Tuning a minibinder against a Campylobacter IrrE-like protein

The target is the IrrE N-terminal-like domain-containing protein of Campylobacter jejuni: MIKSEEIRNSFSIETQKGAQEIATLLEKIWGLIPQSNGMAMTSEQVLNLVYPEDVTIPVDPFEIAKYFNIEINKYEDMKQKENEVLFDGRKIMINYKSSGCENTDRFTIAHGLGHVFLHFLEGYKFDFKENNVSSEDRFEIEADEFARQLLVPKY

The starting binder has 65 residues: SIEKAIKKLPKEAQKEAKKLVKELKKAGLSEEEVKENLYYVVYDVFLKYGLKPAELFEIFALLKN

Folding the sequences together gives this model.
Amino acid sequence: MIKSEEIRNSFSIETQKGAQEIATLLEKIWGLIPQSNGMAMTSEQVLNLVYPEDVTIPVDPFEIAKYFNIEINKYEDMKQKENEVLFDGRKIMINYKSSGCENTDRFTIAHGLGHVFLHFLEGYKFDFKENNVSSEDRFEIEADEFARQLLVPKY
Amino acid sequence: SIEKAIKKLPKEAQKEAKKLVKELKKAGLSEEEVKENLYYVVYDVFLKYGLKPAELFEIFALLKN
């Protein structure tokens, strides 16, 4: 009732829609798993949210992105673009350079999801670069491990 | 919490957010109803004064809890 038309209508349509979309996203994350240590989520926690009864192997990172309203944009030639995680005010986006190999692209998407759930939501700065990522980069190592555990869960 | 979420806002927005909370509570709104109105305030601050995306998400998460 107090989300009634009177108060809601004092904000622009853009604000109303954007706030509702972000609140809905965070309800999915926080309403199912109590978060005592910030917003970071492991691949196991993500899988338990998306597949509460059972998981189908191989795991499809596109289904996971869809569950969280994360847009995935595929680019065949990224000479003008880099792999990245962005936010447009309503949704999180993963933009990636296609390798031409489905399994490689699935790993790249899962790696990008690792950046979303471990780094982006926590506000860390990170690189998301294919083929030139230093193995000593802590955040790239974490995203790789996230991706490996996501795609080959131990269940 | 509402108090933690307001502290994360830019200083300019904190005073107005606290005033809104006080007015809504005086009008008899529950804490949950006050939180729902603060989502609109926080998003409006993001659009108008430039919160970083991670700050927006953190503040929304603080309101949820």
């Amino acid at each position: 009732m107090i989300k009634s038309e009177e108060i809601r209508n004092s904000f622009s349509i853009e604000t109303q829609k954007g706030a509702q979309e972000i609140a809905t996203l965070l309800e999915k994350i926080w309403g199912l798993i109590p978060q005592s240590n910030g917003m970071a989520m492991t691949s196991e926690q993500v899988l338990n949210l998306v597949y509460p009864e059972d998981v189908t192997i191989p795991v499809d990172p596109f289904e996971i992105a869809k569950y969280f309203n994360i847009e995935i944009n595929k680019y065949e030639d990224m000479k003008q673009k880099e792999n990245e995680v962005l936010f447009d005010g309503r949704k999180i986006m993963i933009n990636y350079k296609s390798s031409g190999c489905e399994n490689t692209d699935r790993f790249t998407i899962a790696h990008g999801l690792g950046h979303v759930f471990l780094h982006f939501l926590e506000g860390y700065k990170f690189d998301f670069k294919e083929n030139n990522v230093s193995s000593e980069d802590r955040f790239e190592i974490e995203a790789d491990e996230f991706a490996r555990q996501l795609l080959v869960p131990k269940y | 919490s509402i108090e933690k979420a307001i502290k994360k806002l830019p200083k300019e927005a904190q005073k107005e957010a606290k005033k809104l909370v006080k007015e809504l509570k005086k009008a008899g709104l529950s804490e949950e109803e006050v939180k729902e109105n603060l989502y609109y305030v926080v998003y409006d601050v993001f659009l108008k004064y430039g919160l970083k995306p991670a700050e927006l998400f953190e503040i929304f998460a603080l309101l949820k809890n």

The site runs along a helical face of the target, from Ile7 past Thr15 and Ala19 to Leu26 and Glu27. Beside it lie Phe87 on a strand, Gly89 in a loop, and Phe120 and Leu121 on another helix. The binder meets this surface mainly with its third and fourth helices.

All structures and binding effects here are computed, not measured. Each step is compared with the parent, the best design up to that point.

Problem: What does L56F, in the binder's fourth helix, do?

Solution: It is predicted to bind far worse, so the parent stays. Leu56 packs against the target's Phe87, whereas the variant cannot be placed reliably on the target. A rigid ring may be too bulky here.

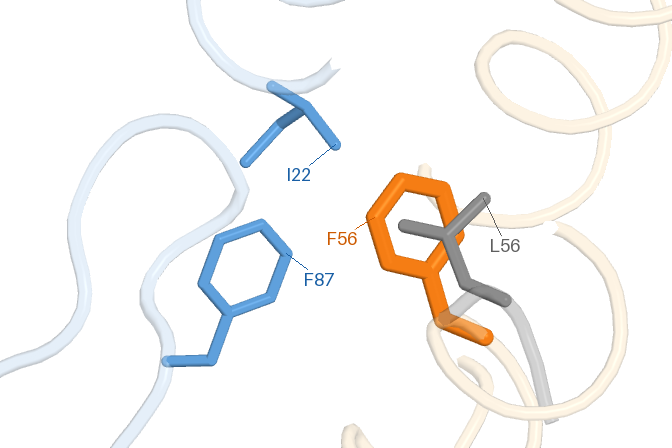
L56F near target Ile22 and Phe87, with the old side chain gray, the new one orange and target residues blue. Here and below, any dashes link polar atoms that lie close in one sampled model; the discussion ignores those that don't recur across predictions.

Problem: How do L24D and F60R fare together?

Solution: The pair is computed to be highly unfavorable and is dropped. Leu24 covers the target's Ile7, and Phe60 its Ala19, Ile22 and Leu26. With both replaced, no dependable binding mode emerges. Burying charges against nonpolar surfaces is probably costly, though either replacement could be responsible.

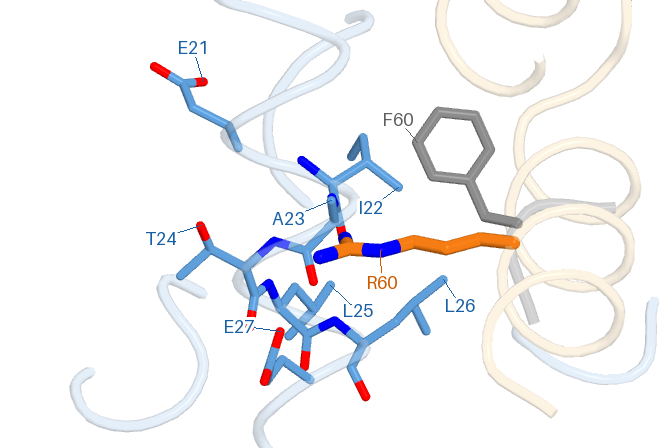
F60R by target Ile22, Ala23, Leu26 and Glu27, with the variant laid onto the parent's pose.

Problem: What comes of combining Y40L, F46Y and A61R?

Solution: The trio is predicted to strengthen binding and becomes the parent. Leu40 keeps the tyrosine's packing on target Arg8, Phe11, Thr15 and Gln16, but gives up Ala19 and a hydrogen bond to Gln20. Tyr46 adds a hydrogen bond to the target's Gly89 backbone. Where Ala61 hardly reached the target, Arg61 lies against its Trp30 and Met39. The credit cannot be divided from this step.

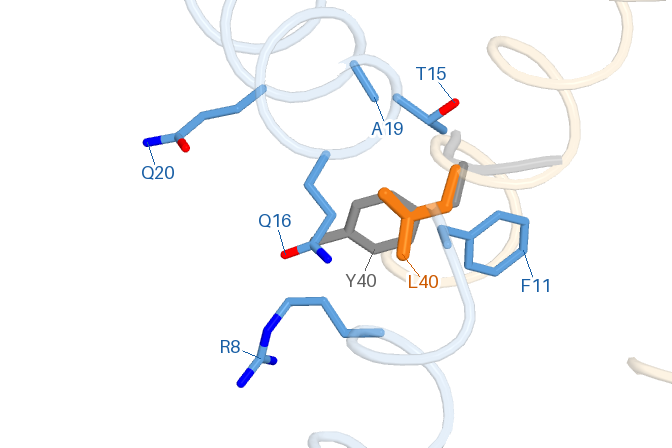
Y40L among target Arg8, Phe11, Thr15, Gln16, Ala19 and Gln20.

Problem: How does the binder respond to L56V?

Solution: It is predicted to bind worse, and Leu56 stays. Valine loses the target's Phe87 and only grazes its Ile22, although the binder's Tyr43 picks up Ile22. With both a larger and a smaller residue disfavored, leucine seems to be about the right size.

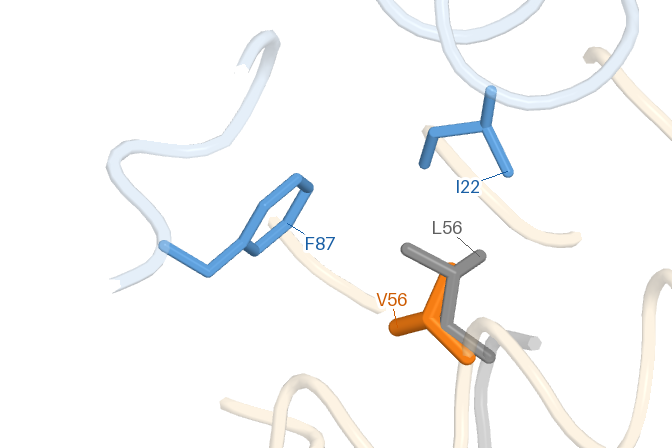
L56V beside target Ile22 and Phe87.

Problem: What happens with L40I, L47K and F57W?

Solution: Together they are predicted to weaken binding sharply, and none is kept. In the parent, Leu40 lies by target Phe11, Leu47 by target Glu14, and Phe57 in a hydrophobic cluster including target Phe87, Phe120 and Leu121. The variant yields no trustworthy complex. Tryptophan might crowd that cluster, but the other replacements are also suspects.

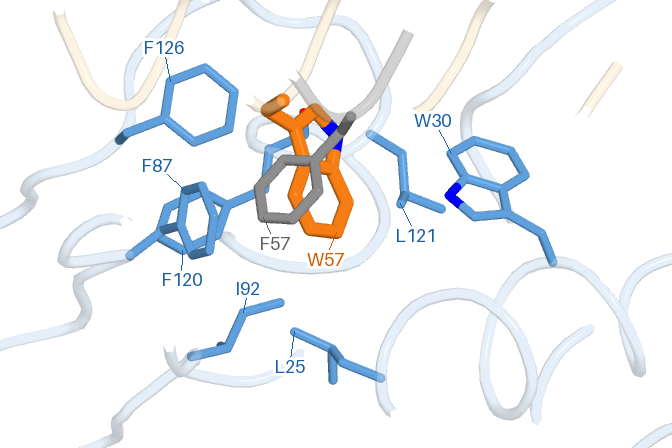
F57W near target Trp30, Phe87, Phe120, Leu121 and Phe126.

Problem: What is the effect of A54K with K64L?

Solution: This design is predicted to bind better and takes over as parent. Lys54 rests on the target's Gly123, which alanine only brushed. Leu64 trades a salt bridge with target Glu27 for broader packing on Leu26, Glu27 and Trp30. An exposed salt bridge is often worth less than buried nonpolar surface, which may explain the gain, though Lys54 could contribute. The binder's Tyr39 also reaches target Ala23, while Tyr46 loses target Phe87.

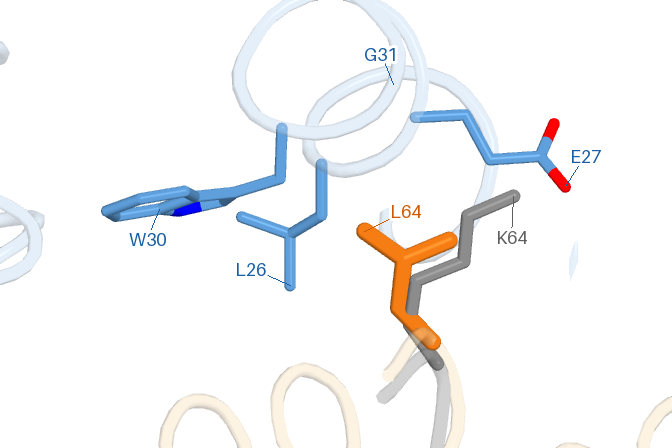
K64L next to target Leu26, Glu27, Trp30 and Gly31.

Problem: How does V41I, in the third helix, compare?

Solution: It is computed to be unfavorable, so Val41 remains. Both side chains only skim the target's Phe11, and the contacts do not explain the loss.

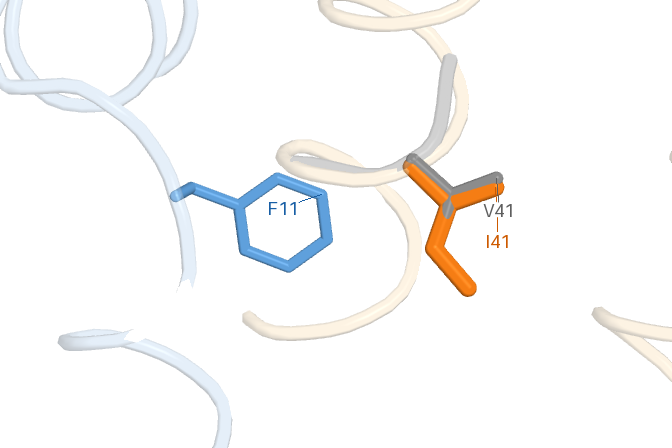
V41I near target Phe11.

Problem: What does E23S do in the second helix?

Solution: The replacement is predicted to strengthen binding and is carried forward. The binder's Glu23 has no lasting contact with the target, and serine just brushes target Ile2. So faint a contact hardly accounts for the gain.

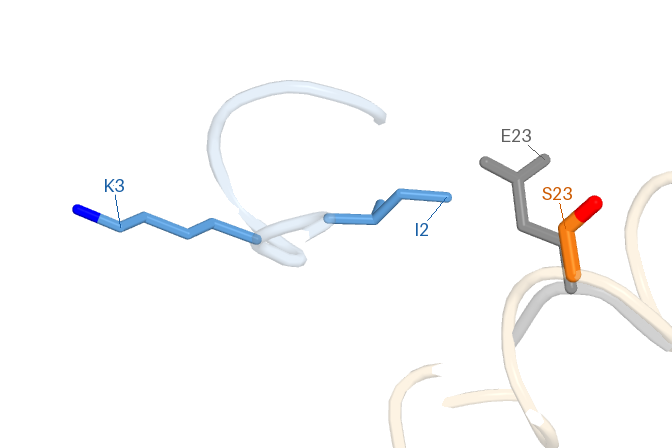
E23S near target Ile2 and Lys3.

Problem: What follows from Y39F, which removes a hydroxyl?

Solution: The variant is predicted to bind much worse and is discarded. Both rings pack on the target's Ala23. Elsewhere, the binder's Glu58 loses target Met39, while Arg61 gains it and a hydrogen bond to the target's Ser36 backbone. These shifts leave the size of the penalty unexplained.

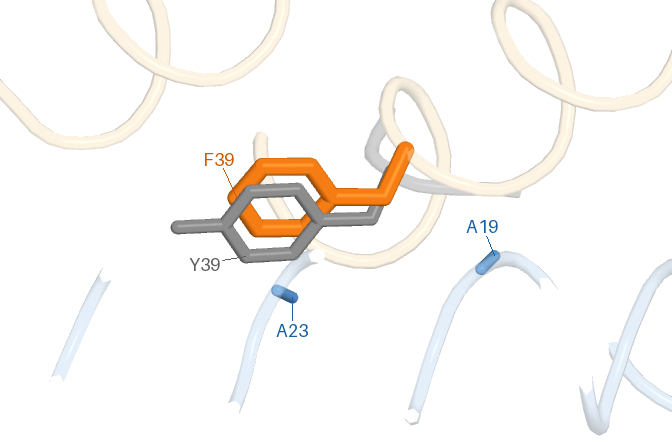
Y39F beside target Ala19 and Ala23.

Problem: What about Y46F, which restores the starting residue?

Solution: Reversal is predicted to weaken binding, so Tyr46 stays. Phenylalanine keeps the target's Gly89 and regains its Phe87, while binder Leu40 and Glu58 lose some packing. Tyrosine's earlier hydrogen bond to Gly89 is not evident in this parent, so the hydroxyl's advantage has no clear structural cause.

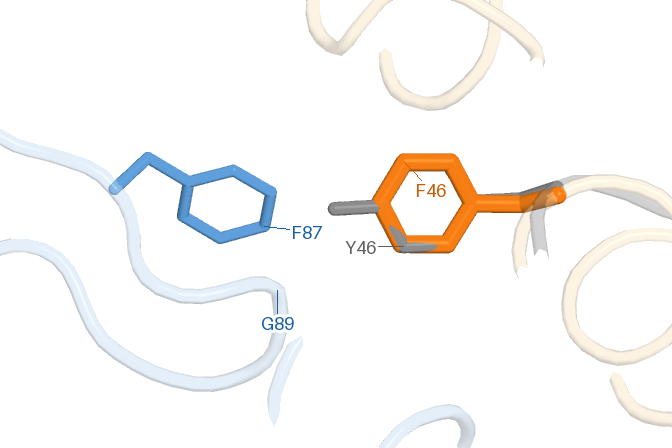
Y46F by target Phe87 and Gly89.

Problem: How does L64I, near the binder's C terminus, fare?

Solution: It is computed to be favorable, giving a new parent. Isoleucine covers the same target residues, Leu26, Glu27 and Trp30. Around it, the binder's Tyr39 gains a hydrogen bond to target Glu27, and Asn65 one to the target's Trp30 backbone, although some packing on target Ile7 and Ala19 is lost. The different branching may seat the tail better.

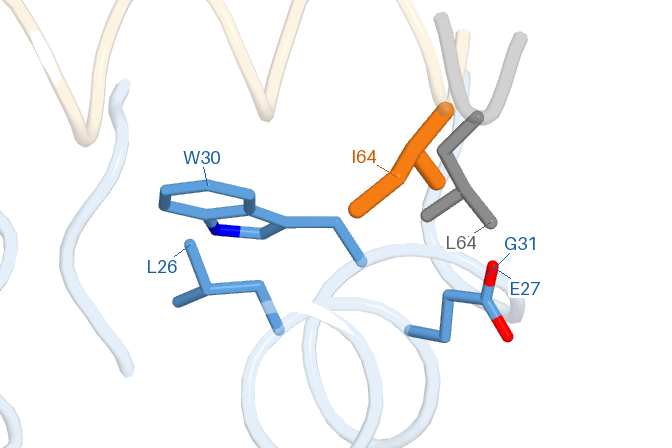
L64I against target Leu26, Glu27, Trp30 and Gly31.

Problem: What does Y46V do?

Solution: Binding is predicted to weaken greatly, and the parent stands. Tyr46 lies on the target's Gly89, while valine makes no steady contact. The binder's Asp44 also loses its hydrogen bond to target Thr15. Glycine leaves backbone exposed, and a ring can probably cover it where valine falls short.

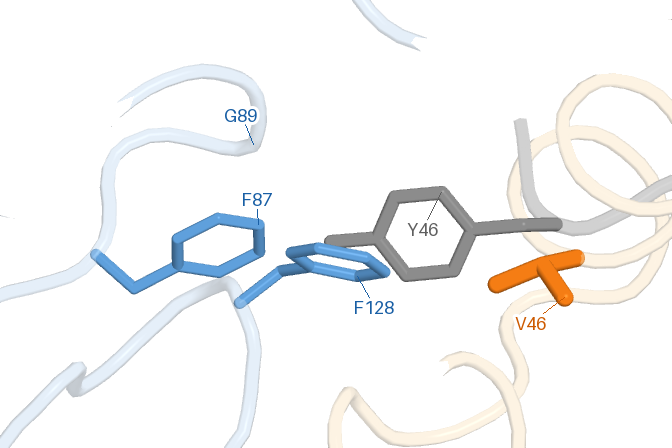
Y46V near target Phe87, Gly89 and Phe128.

Problem: What results from Y39F, P53E and F60Y together?

Solution: The combination is computed to be strongly unfavorable and is set aside. The binder shifts on the target. Phe39 cannot keep tyrosine's hydrogen bond to target Glu27, and Tyr60 takes it up while leaving target Ile22. Glu53 abandons proline's packing on target Phe87 and Phe126, and binder Tyr43 and Tyr46 lose their hydrogen bond and packing, respectively, with target Gly89. Y39F was costly alone, so the other two cannot be judged separately.

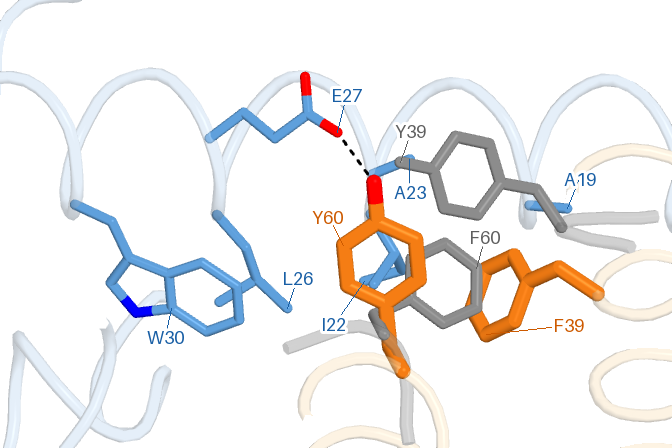
F60Y and Y39F along target Ala19, Ile22, Ala23, Leu26, Glu27 and Trp30.

Problem: How does Y39K compare with the parent?

Solution: It is predicted to bind far worse, so Tyr39 is retained. Lysine might seem a natural partner for target Glu27, but forms no salt bridge and only grazes target Ala19 and Ala23. Tyrosine's packing and hydrogen bond go, as do the tail's contacts with target Trp30. Given the phenylalanine result, this position appears to need both ring and hydroxyl.

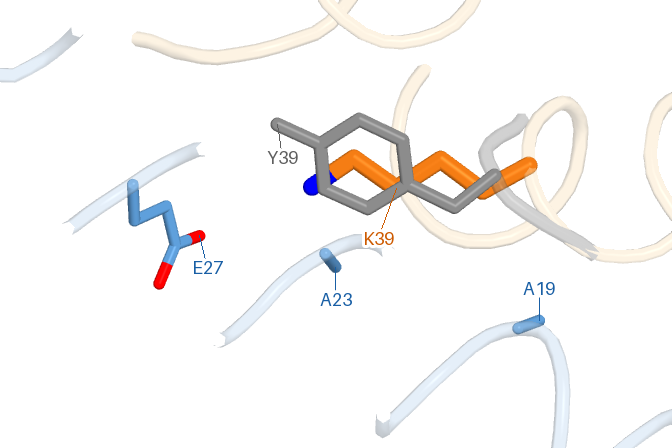
Y39K near target Ala19, Ala23 and Glu27.

Problem: What is the effect of E58A, in the fourth helix?

Solution: This variant is predicted to bind better and becomes the parent. Glutamate packs on the target's Met39, which alanine scarcely reaches. Less contact may help because it removes a charge from beside a nonpolar side chain, and alanine also favors helices.

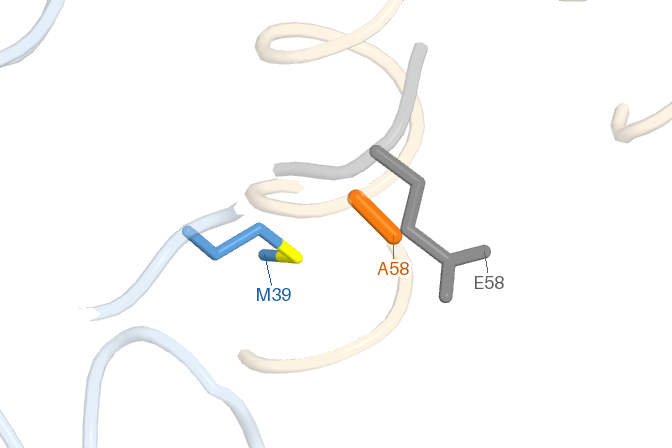
E58A next to target Met39.

Problem: How do R61V and I64R fare as a pair?

Solution: They are predicted to weaken binding severely, and neither is kept. By now Arg61 hydrogen-bonds to the backbone of target Ile33, Pro34 and Gly38. Valine packs on target Leu26 and Trp30 but cannot supply those bonds. Arg64 forms a salt bridge with target Glu27, while binder Tyr39 loses its hydrogen bond there. The new charge pair apparently cannot cover the losses.

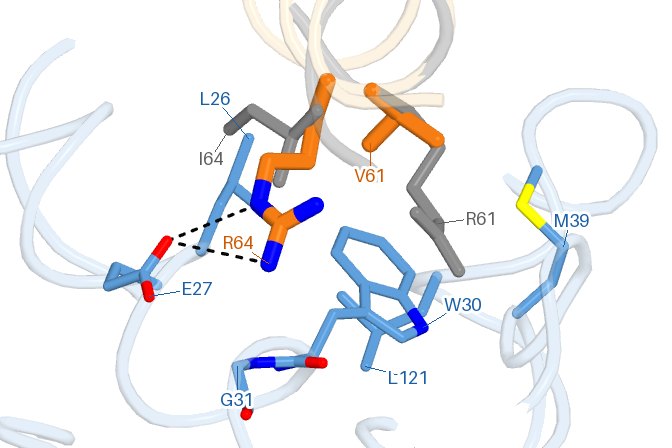
R61V and I64R near target Leu26, Glu27, Trp30 and Met39, with the old binder laid onto the new pose.

Problem: What does L62A do?

Solution: It is computed to be very unfavorable, and Leu62 stays. Leucine only just meets the target's Gln35, and alanine makes no steady contact. Yet binder Tyr43, Asp44 and Leu47, on another helix, all lose some packing. Leu62 may therefore support the binder's own fold.

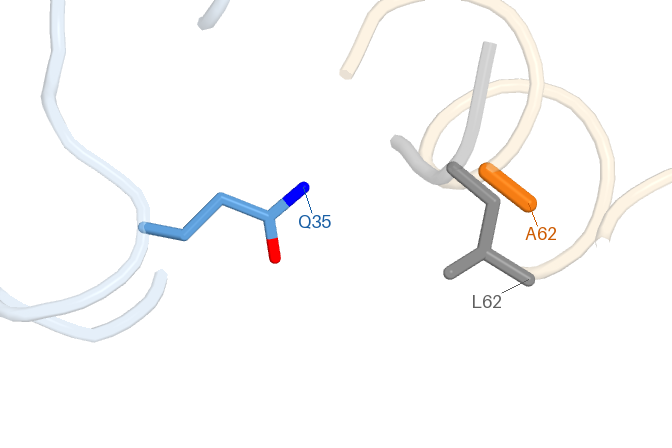
L62A near target Gln35.

Problem: What comes of D44T with K54D?

Solution: The design is predicted to bind much worse and is not carried forward. Asp44 packs on target Phe11 and hydrogen-bonds to target Thr15, whereas threonine only skims both. Asp54 keeps target Gly123 and adds Phe126, and binder Glu36 gains a salt bridge with target Arg8. The lost hold on Thr15 is a plausible cause, but the charge reversal could also matter.

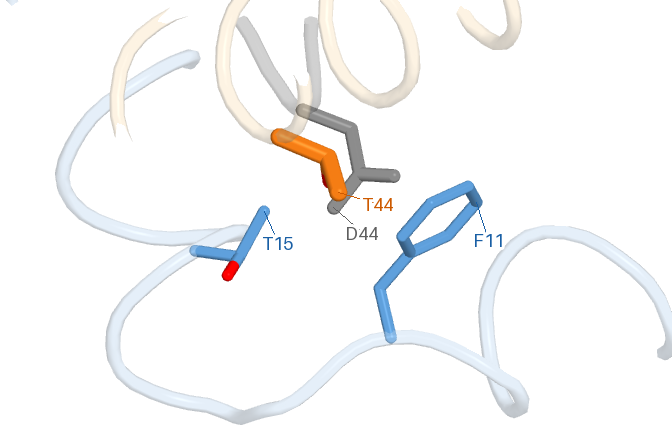
D44T beside target Phe11 and Thr15.

Problem: What happens with A27E and R61I?

Solution: A large weakening of binding is predicted, so the parent stays. The binder's new Glu27 packs on target Lys3, where alanine brushed Met1 and Ile2. Ile61 meets target Leu26 and Met39 but loses arginine's hydrogen bonds. Both variants that remove Arg61 fare badly, suggesting those bonds matter, though each carries a second replacement.

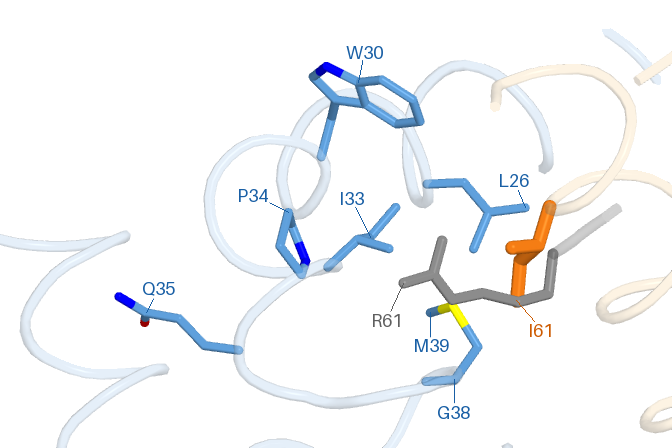
R61I among target Leu26, Trp30, Ile33, Pro34, Gln35, Gly38 and Met39.

The best design overall carries E23S, Y40L, F46Y, A54K, E58A, A61R and K64I. It is predicted to bind far better than the start, with a confidently modelled interface: SIEKAIKKLPKEAQKEAKKLVKSLKKAGLSEEEVKENLYLVVYDVYLKYGLKPKELFAIFRLLIN

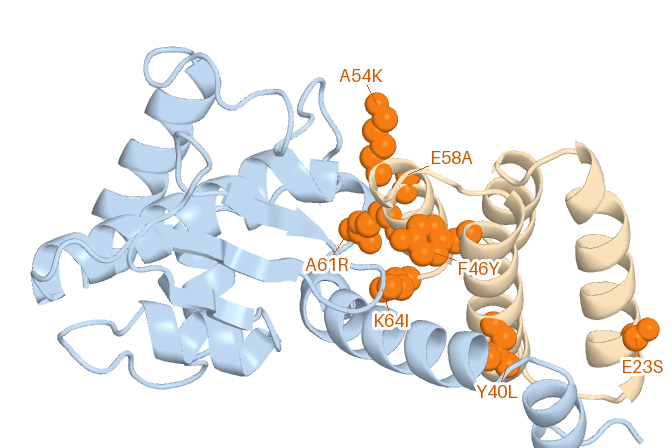
The final complex, with the target pale blue, the binder pale orange and side chains that differ from the start as orange spheres.

The predictions favor a nonpolar core on this target: binder Leu56 and Phe57 against target Phe87, Phe60 over target Ile22 and Leu26, and Ile64 against target Leu26 and Trp30. Leucine is the best size tried at position 56, while the case for the two phenylalanines rests on combined replacements.

Around that core, they favor side chains that both pack and offer a polar group. Binder Tyr39 meets target Ala23 and Glu27, Tyr43 and Tyr46 cover target Gly89, Asp44 bonds to target Thr15, and Arg61 reaches the backbone of the target's loop from Ile33 to Gly38. At the margins, small uncharged residues suit binder positions 23 and 58.

The predictions argue against removing the ring or hydroxyl at binder positions 39 and 46, enlarging Val41, or trimming Leu62 because it looks idle. They also give no support to chasing the target's Glu27 with lysine or arginine, since packing and a tyrosine hydrogen bond appear to serve that spot better.